Student: What is the target, and where is its site?

Tutor: It is uL30, a protein of the bacterial large ribosomal subunit. The site spans a helical surface and neighboring strands and loops. All structures and binding effects discussed here are computed predictions, not measurements.

Student: The target sequence is: MAETPASLRITLVRSPIGNTERQKATARALGLRRLNQVVDQPDNPAVRGMIFRIQHLLRVESATEGRDQGPSTKGKRDEHA

The starting antibody Fv is: VH: QVQLQESGPGLVKPSETLSLTCTVSGFSIYLYFFHWVRQAPGKGLEWLGVIDVDGNTEYNTPFTSRLTISVDTSKNQFSLKLSSVTAADTAVYYCARSFFSEFYHWGQGTLVTVSS VL: EIVLTQSPDFQSVTPKEKVTITCRASQSIGNDVHWYQQKPDQSPKLLIKHANELASGIPSRFSGSGSGTDFTLTINSLEAEDAATYYCQQIQDLLRTFGQGTKLEIK

How do we tell their residues apart?

Tutor: Binder residues carry VH or VL, numbered sequentially along each chain; all others are the target's. Each mutant is built on and compared with the best design so far, the template.

Student: What does VH F33Y/Y104N do?

Tutor: These positions, in CDR-H1 and CDR-H3, have no assignable contacts, because the starting design has no reliable placement on the target. The mutant underperforms in silico and is dropped. Its placement is also uncertain, so contacts offer no explanation.

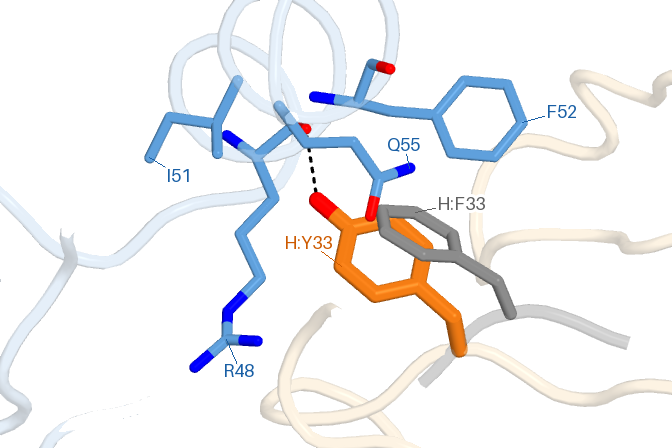
VH F33Y, with the old side chain gray, the new one orange, and target Arg48, Ile51, Phe52 and Gln55 blue. These views use one predicted model apiece and draw its polar contacts as dashes; the text follows the consensus of the predictions, so the two can differ.

Student: And VH Y30S/VL A55L?

Tutor: The old contacts, in CDR-H1 and CDR-L2, are likewise unknown. This pair is predicted to improve binding and becomes the template. A defined pose emerges, with VH Ser30 hydrogen-bonding to Asp43 and VL Leu55 making no lasting contact. A small hydroxyl side chain may suit that carboxylate, though neither swap is tested alone.

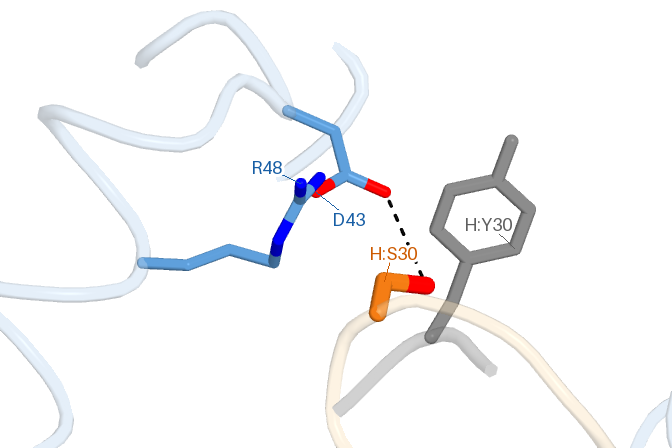
VH Y30S with target Asp43 and Arg48.

Student: What about VH S28N/VL L94Q?

Tutor: VH Ser28 in CDR-H1 has no stable contact, while VL Leu94 in CDR-L3 rests against Gln55. The calculation strongly disfavors the mutant, which no longer docks reliably. Losing leucine's nonpolar packing is one possible cause.

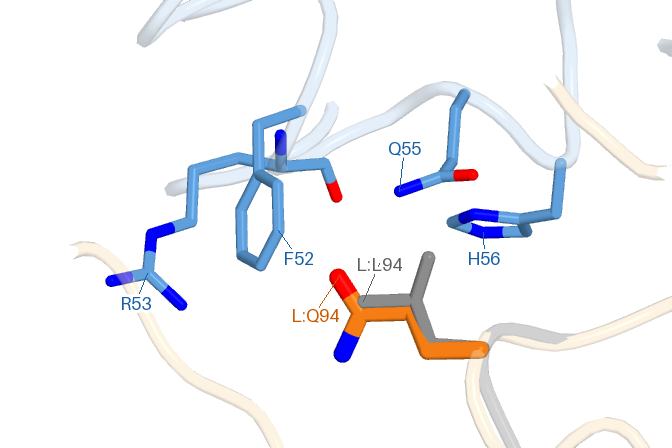
VL L94Q laid onto the template's pose, with target Phe52, Arg53, Gln55 and His56.

Student: How does VH V53Q/F99G fare?

Tutor: VH Val53 in CDR-H2 has no regular partner, and VH Phe99 in CDR-H3 only grazes Val60. The mutant underperforms badly in silico, again without a dependable pose. Glycine might loosen CDR-H3, but such sparse contacts cannot explain the loss.

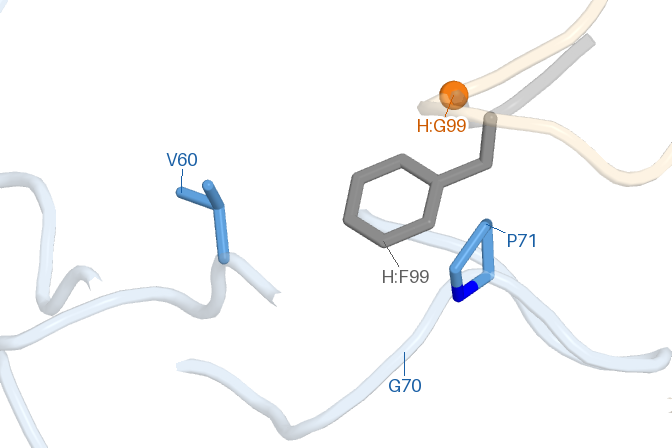
VH F99G laid onto the template's pose, with target Val60, Gly70 and Pro71.

Student: What happens with VH I29S?

Tutor: This CDR-H1 isoleucine makes no persistent target contact. The swap is predicted to improve binding greatly and is carried forward. Serine makes none either, but the pose shifts: VH Ser30 now packs against Arg48, while VH Thr57 loses a backbone hydrogen bond to Arg53. The effect seems indirect, perhaps through loop shape.

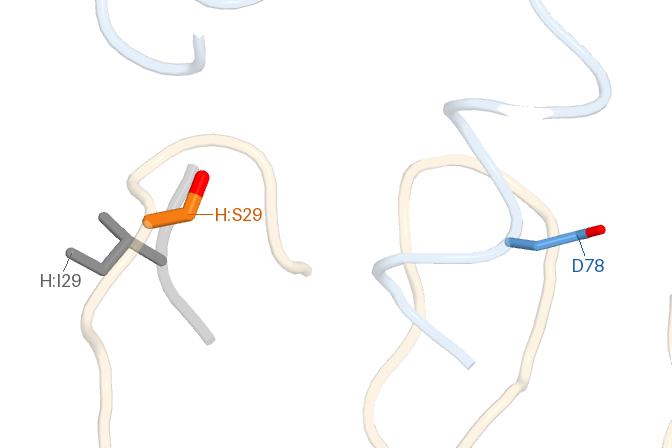
VH I29S with target Asp78.

Student: And VH F100Y?

Tutor: VH Phe100 in CDR-H3 lies against Ile51, Gln55 and Val60. Tyrosine is disfavored by the calculation, so phenylalanine stays. In a shifted pose, the new ring meets Leu58, Arg59 and Val60 and hydrogen-bonds to the Val60 backbone, while VL Leu94 gains Phe52. Accommodating a hydroxyl on so long a side chain may cost more than the bond returns.

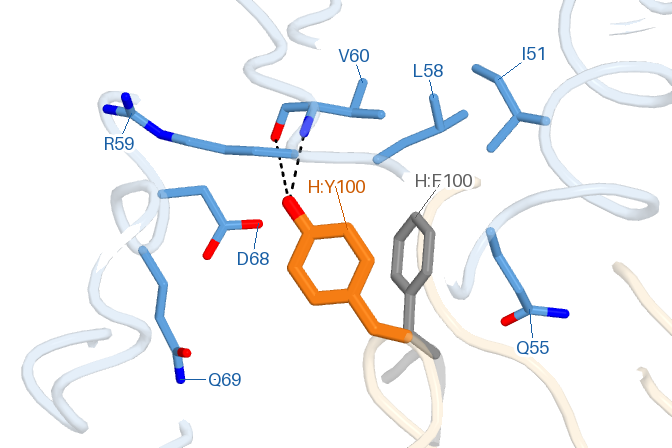
VH F100Y with target Ile51, Gln55, Leu58, Arg59 and Val60.

Student: What about VL K49D/H50Q?

Tutor: Framework VL Lys49 has no consistent contact, and VL His50 in CDR-L2 brushes Arg59. The pair is predicted to impair binding. VL Gln50 and VL Ile91 pack against Arg14, which VL Asp49 only skims, and VH Phe100 leaves Ile51 for Leu58 and Arg59. The new acid forms no salt bridge, and the shift may sacrifice useful hydrophobic packing.

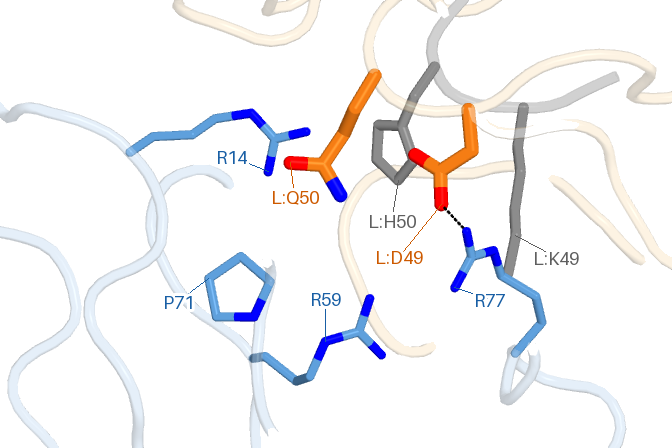
VL K49D/H50Q with target Arg14, Arg59, Pro71 and Arg77.

Student: How about VH F99E/VL L94S?

Tutor: VH Phe99 lightly touches Val60, and VL Leu94 packs against Gln55. This mutant underperforms by a wide margin in silico. The pose moves, glutamate finds no stable partner, and serine just reaches His56. Both positions have now lost hydrophobic bulk in two strongly disfavored mutants, suggesting that it matters, although neither is isolated.

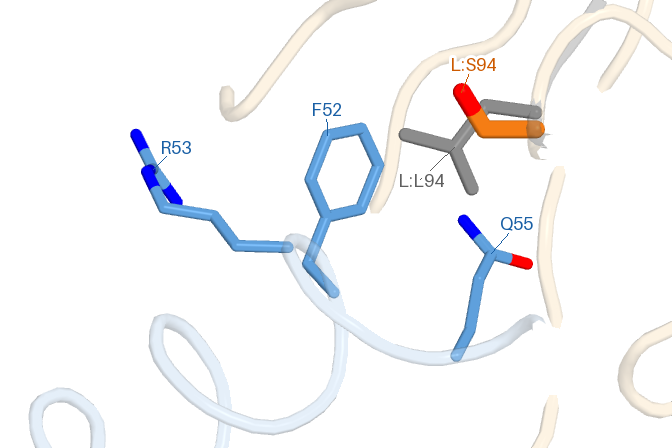
VL L94S with target Phe52, Arg53 and Gln55.

Student: What does VH D54W/T57E do?

Tutor: In CDR-H2, VH Asp54 contacts Pro45 and forms a salt bridge with Arg48; VH Thr57 grazes Phe52 and Arg53. Predicted binding is about unchanged, and the template stays. Tryptophan lies against Arg48, and glutamate keeps threonine's light contacts. As the pose shifts, VH Phe100 loses Ile51, and VH Ser30 trades Arg48 packing for hydrogen bonds to Arg48 and Glu65. Gains and losses may cancel.

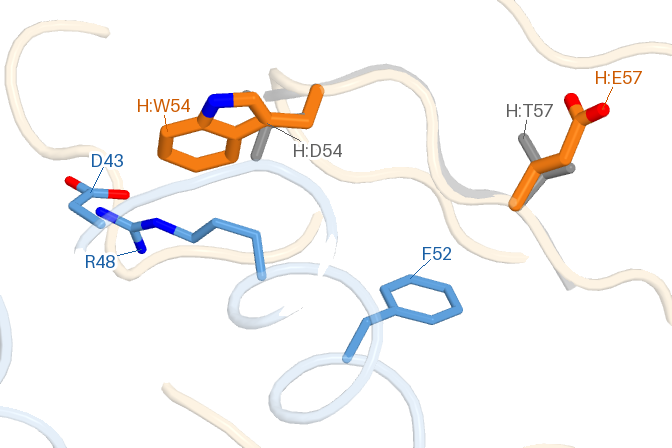
VH D54W/T57E, with the old binder laid onto the new pose beside target Asp43, Arg48 and Phe52.

Student: And VH F33Y/VL Q92N?

Tutor: VH Phe33 sits against Phe52 and Gln55, while VL Gln92 in CDR-L3 brushes Arg14 and His56. The mutant outperforms the template in silico and replaces it. Tyrosine keeps both partners, asparagine grazes only His56, and a shift brings VH Tyr104 onto Asp78. VH F33Y also appears in the disfavored first mutant, so its companion swap or the background apparently matters.

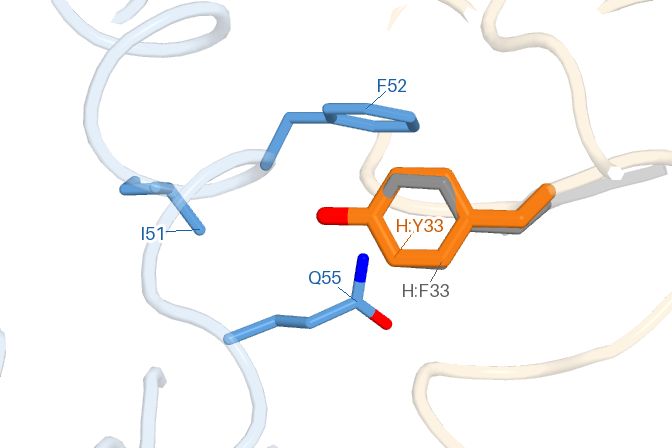
VH F33Y with target Ile51, Phe52 and Gln55.

Student: What about VH V50I/VL G30S?

Tutor: VH Val50 in CDR-H2 touches Phe52; VL Gly30 in CDR-L1 has no steady partner. The calculation favors the pair, and both are kept. Isoleucine stays on Phe52, perhaps filling the space better, while serine packs against Arg14 and hydrogen-bonds to it. Either could supply the gain.

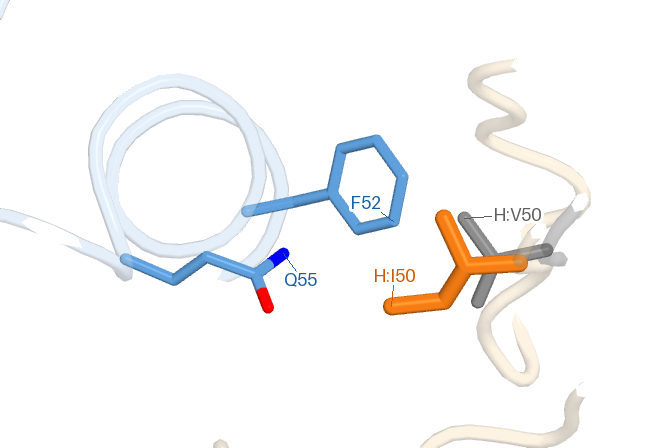
VH V50I with target Phe52 and Gln55.

Student: How does VH N56V fare?

Tutor: VH Asn56 in CDR-H2 also lies against Phe52. The swap is predicted to impair binding severely. Valine keeps that contact, but the pose shifts, separating VH Tyr32 from its hydrogen-bond partner His80, VH Asp54 from Pro45, and VH His105 from Ala81. A beta-branched residue may distort a turn that asparagine accommodates.

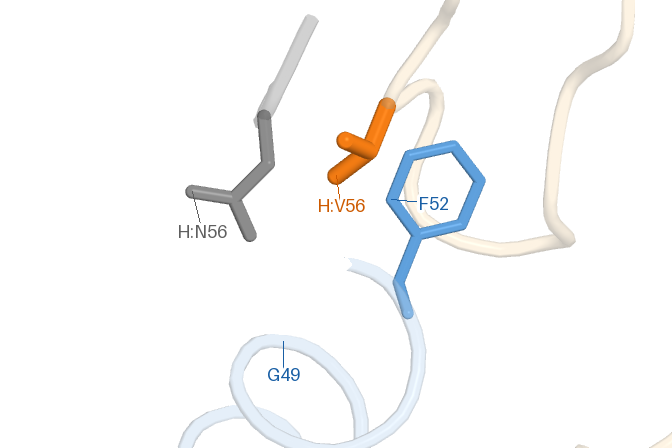
VH N56V with target Gly49 and Phe52.

Student: And VH L31F?

Tutor: This CDR-H1 leucine contacts Ile51 and Val60. The calculation is essentially indifferent, so leucine stays. Phenylalanine reaches Leu8, Arg48 and Ile51, and the VL chain gains packing with Pro71 and Arg53. However, VH Ser30 loses Asp43 and Arg48, and VH Asp54 loses Pro45. The larger ring seems merely to exchange contacts.

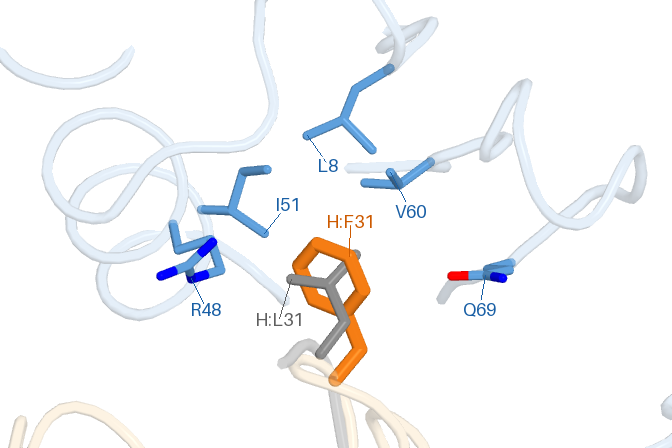
VH L31F with target Leu8, Arg48, Ile51 and Val60.

Student: What does VH D54W do alone?

Tutor: VH Asp54 still has its Pro45 contact and Arg48 salt bridge. The mutant is heavily disfavored by the calculation. Tryptophan packs against Arg48 but cannot pair with its charge, a likely cost. In the altered pose, VH Ser30 gains a hydrogen bond to Glu65 but loses Arg48, VH Phe99 loses His80, and VH Phe100 loses Ile51. The earlier neutral result may reflect VH T57E or the different template.

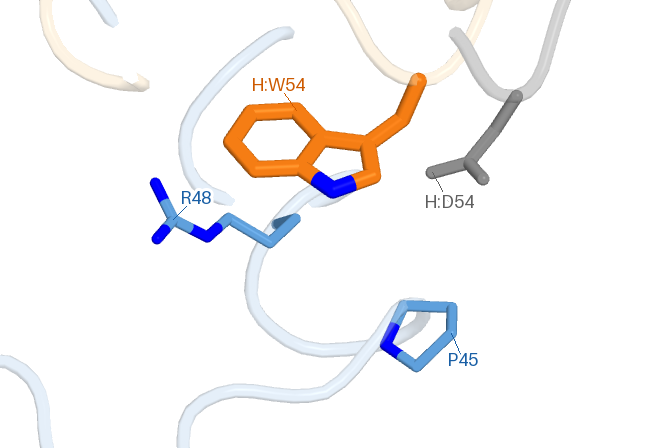
VH D54W with target Pro45 and Arg48.

Student: What about VH F100N?

Tutor: The phenylalanine rests on Ile51, Gln55 and Val60. Asparagine outperforms it in silico and is kept. It packs against Arg59 and Val60 and hydrogen-bonds to the Val60 backbone. VH Leu31 gains Glu61, and VH Glu102 forms a salt bridge with Arg59, although the like-charged VL Lys49 also comes near that arginine. Tyrosine bonds to the same backbone, so asparagine's advantage may be doing so compactly, without shifting the pose.

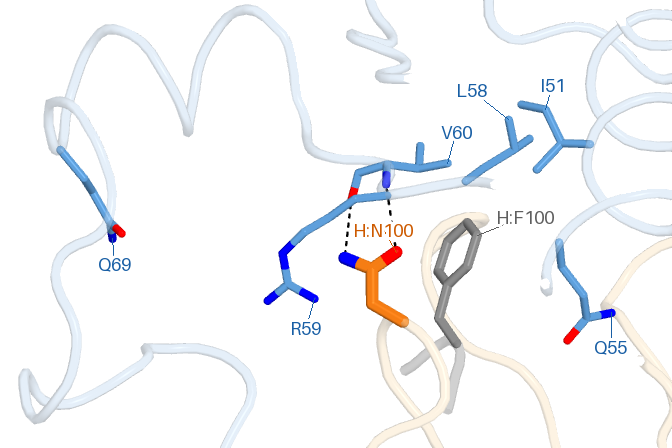
VH F100N with target Ile51, Gln55, Leu58, Arg59 and Val60.

Student: Which design is best overall?

Tutor: The one carrying VH I29S/Y30S/F33Y/V50I/F100N and VL G30S/A55L/Q92N. It far outperforms the start in silico and has a confidently modelled interface.

Its sequence is: VH: QVQLQESGPGLVKPSETLSLTCTVSGFSSSLYYFHWVRQAPGKGLEWLGIIDVDGNTEYNTPFTSRLTISVDTSKNQFSLKLSSVTAADTAVYYCARSFNSEFYHWGQGTLVTVSS VL: EIVLTQSPDFQSVTPKEKVTITCRASQSISNDVHWYQQKPDQSPKLLIKHANELLSGIPSRFSGSGSGTDFTLTINSLEAEDAATYYCQQINDLLRTFGQGTKLEIK

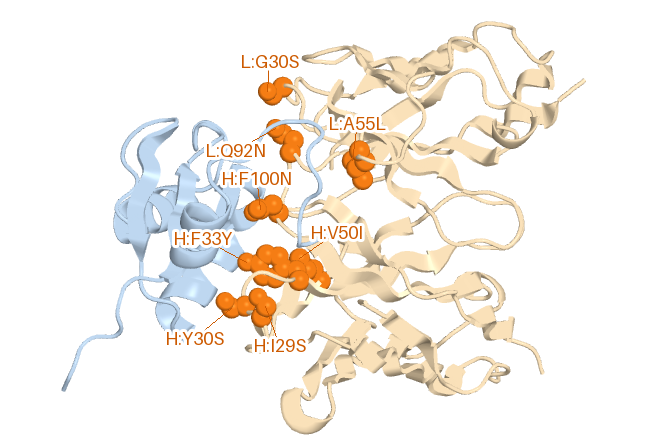
The final complex, with the target pale blue, the binder pale orange, and side chains that differ from the start as orange spheres.

Student: So what does this target want from a binder?

Tutor: The predictions favor surrounding Phe52 with aromatic VH Tyr33, aliphatic VH Ile50 and polar VH Asn56, with VL Leu94 packing nearby on Gln55 and His56. The favored design meets arginines with acids: VH Asp54 for Arg48, VH Glu58 for Arg53, VH Glu102 for Arg59 and VL Asp32 for Arg14, though only the first is probed by swaps. Compact hydrogen-bonding side chains suit VH 30, VH 100 and VL 30, and serine at VH 29 appears to help indirectly.

The predictions argue against valine at VH 56, tyrosine at VH 100 and a lone tryptophan swap at VH 54. Less certainly, since those swaps come in pairs, they also discourage stripping hydrophobic bulk from VH 99 or VL 94.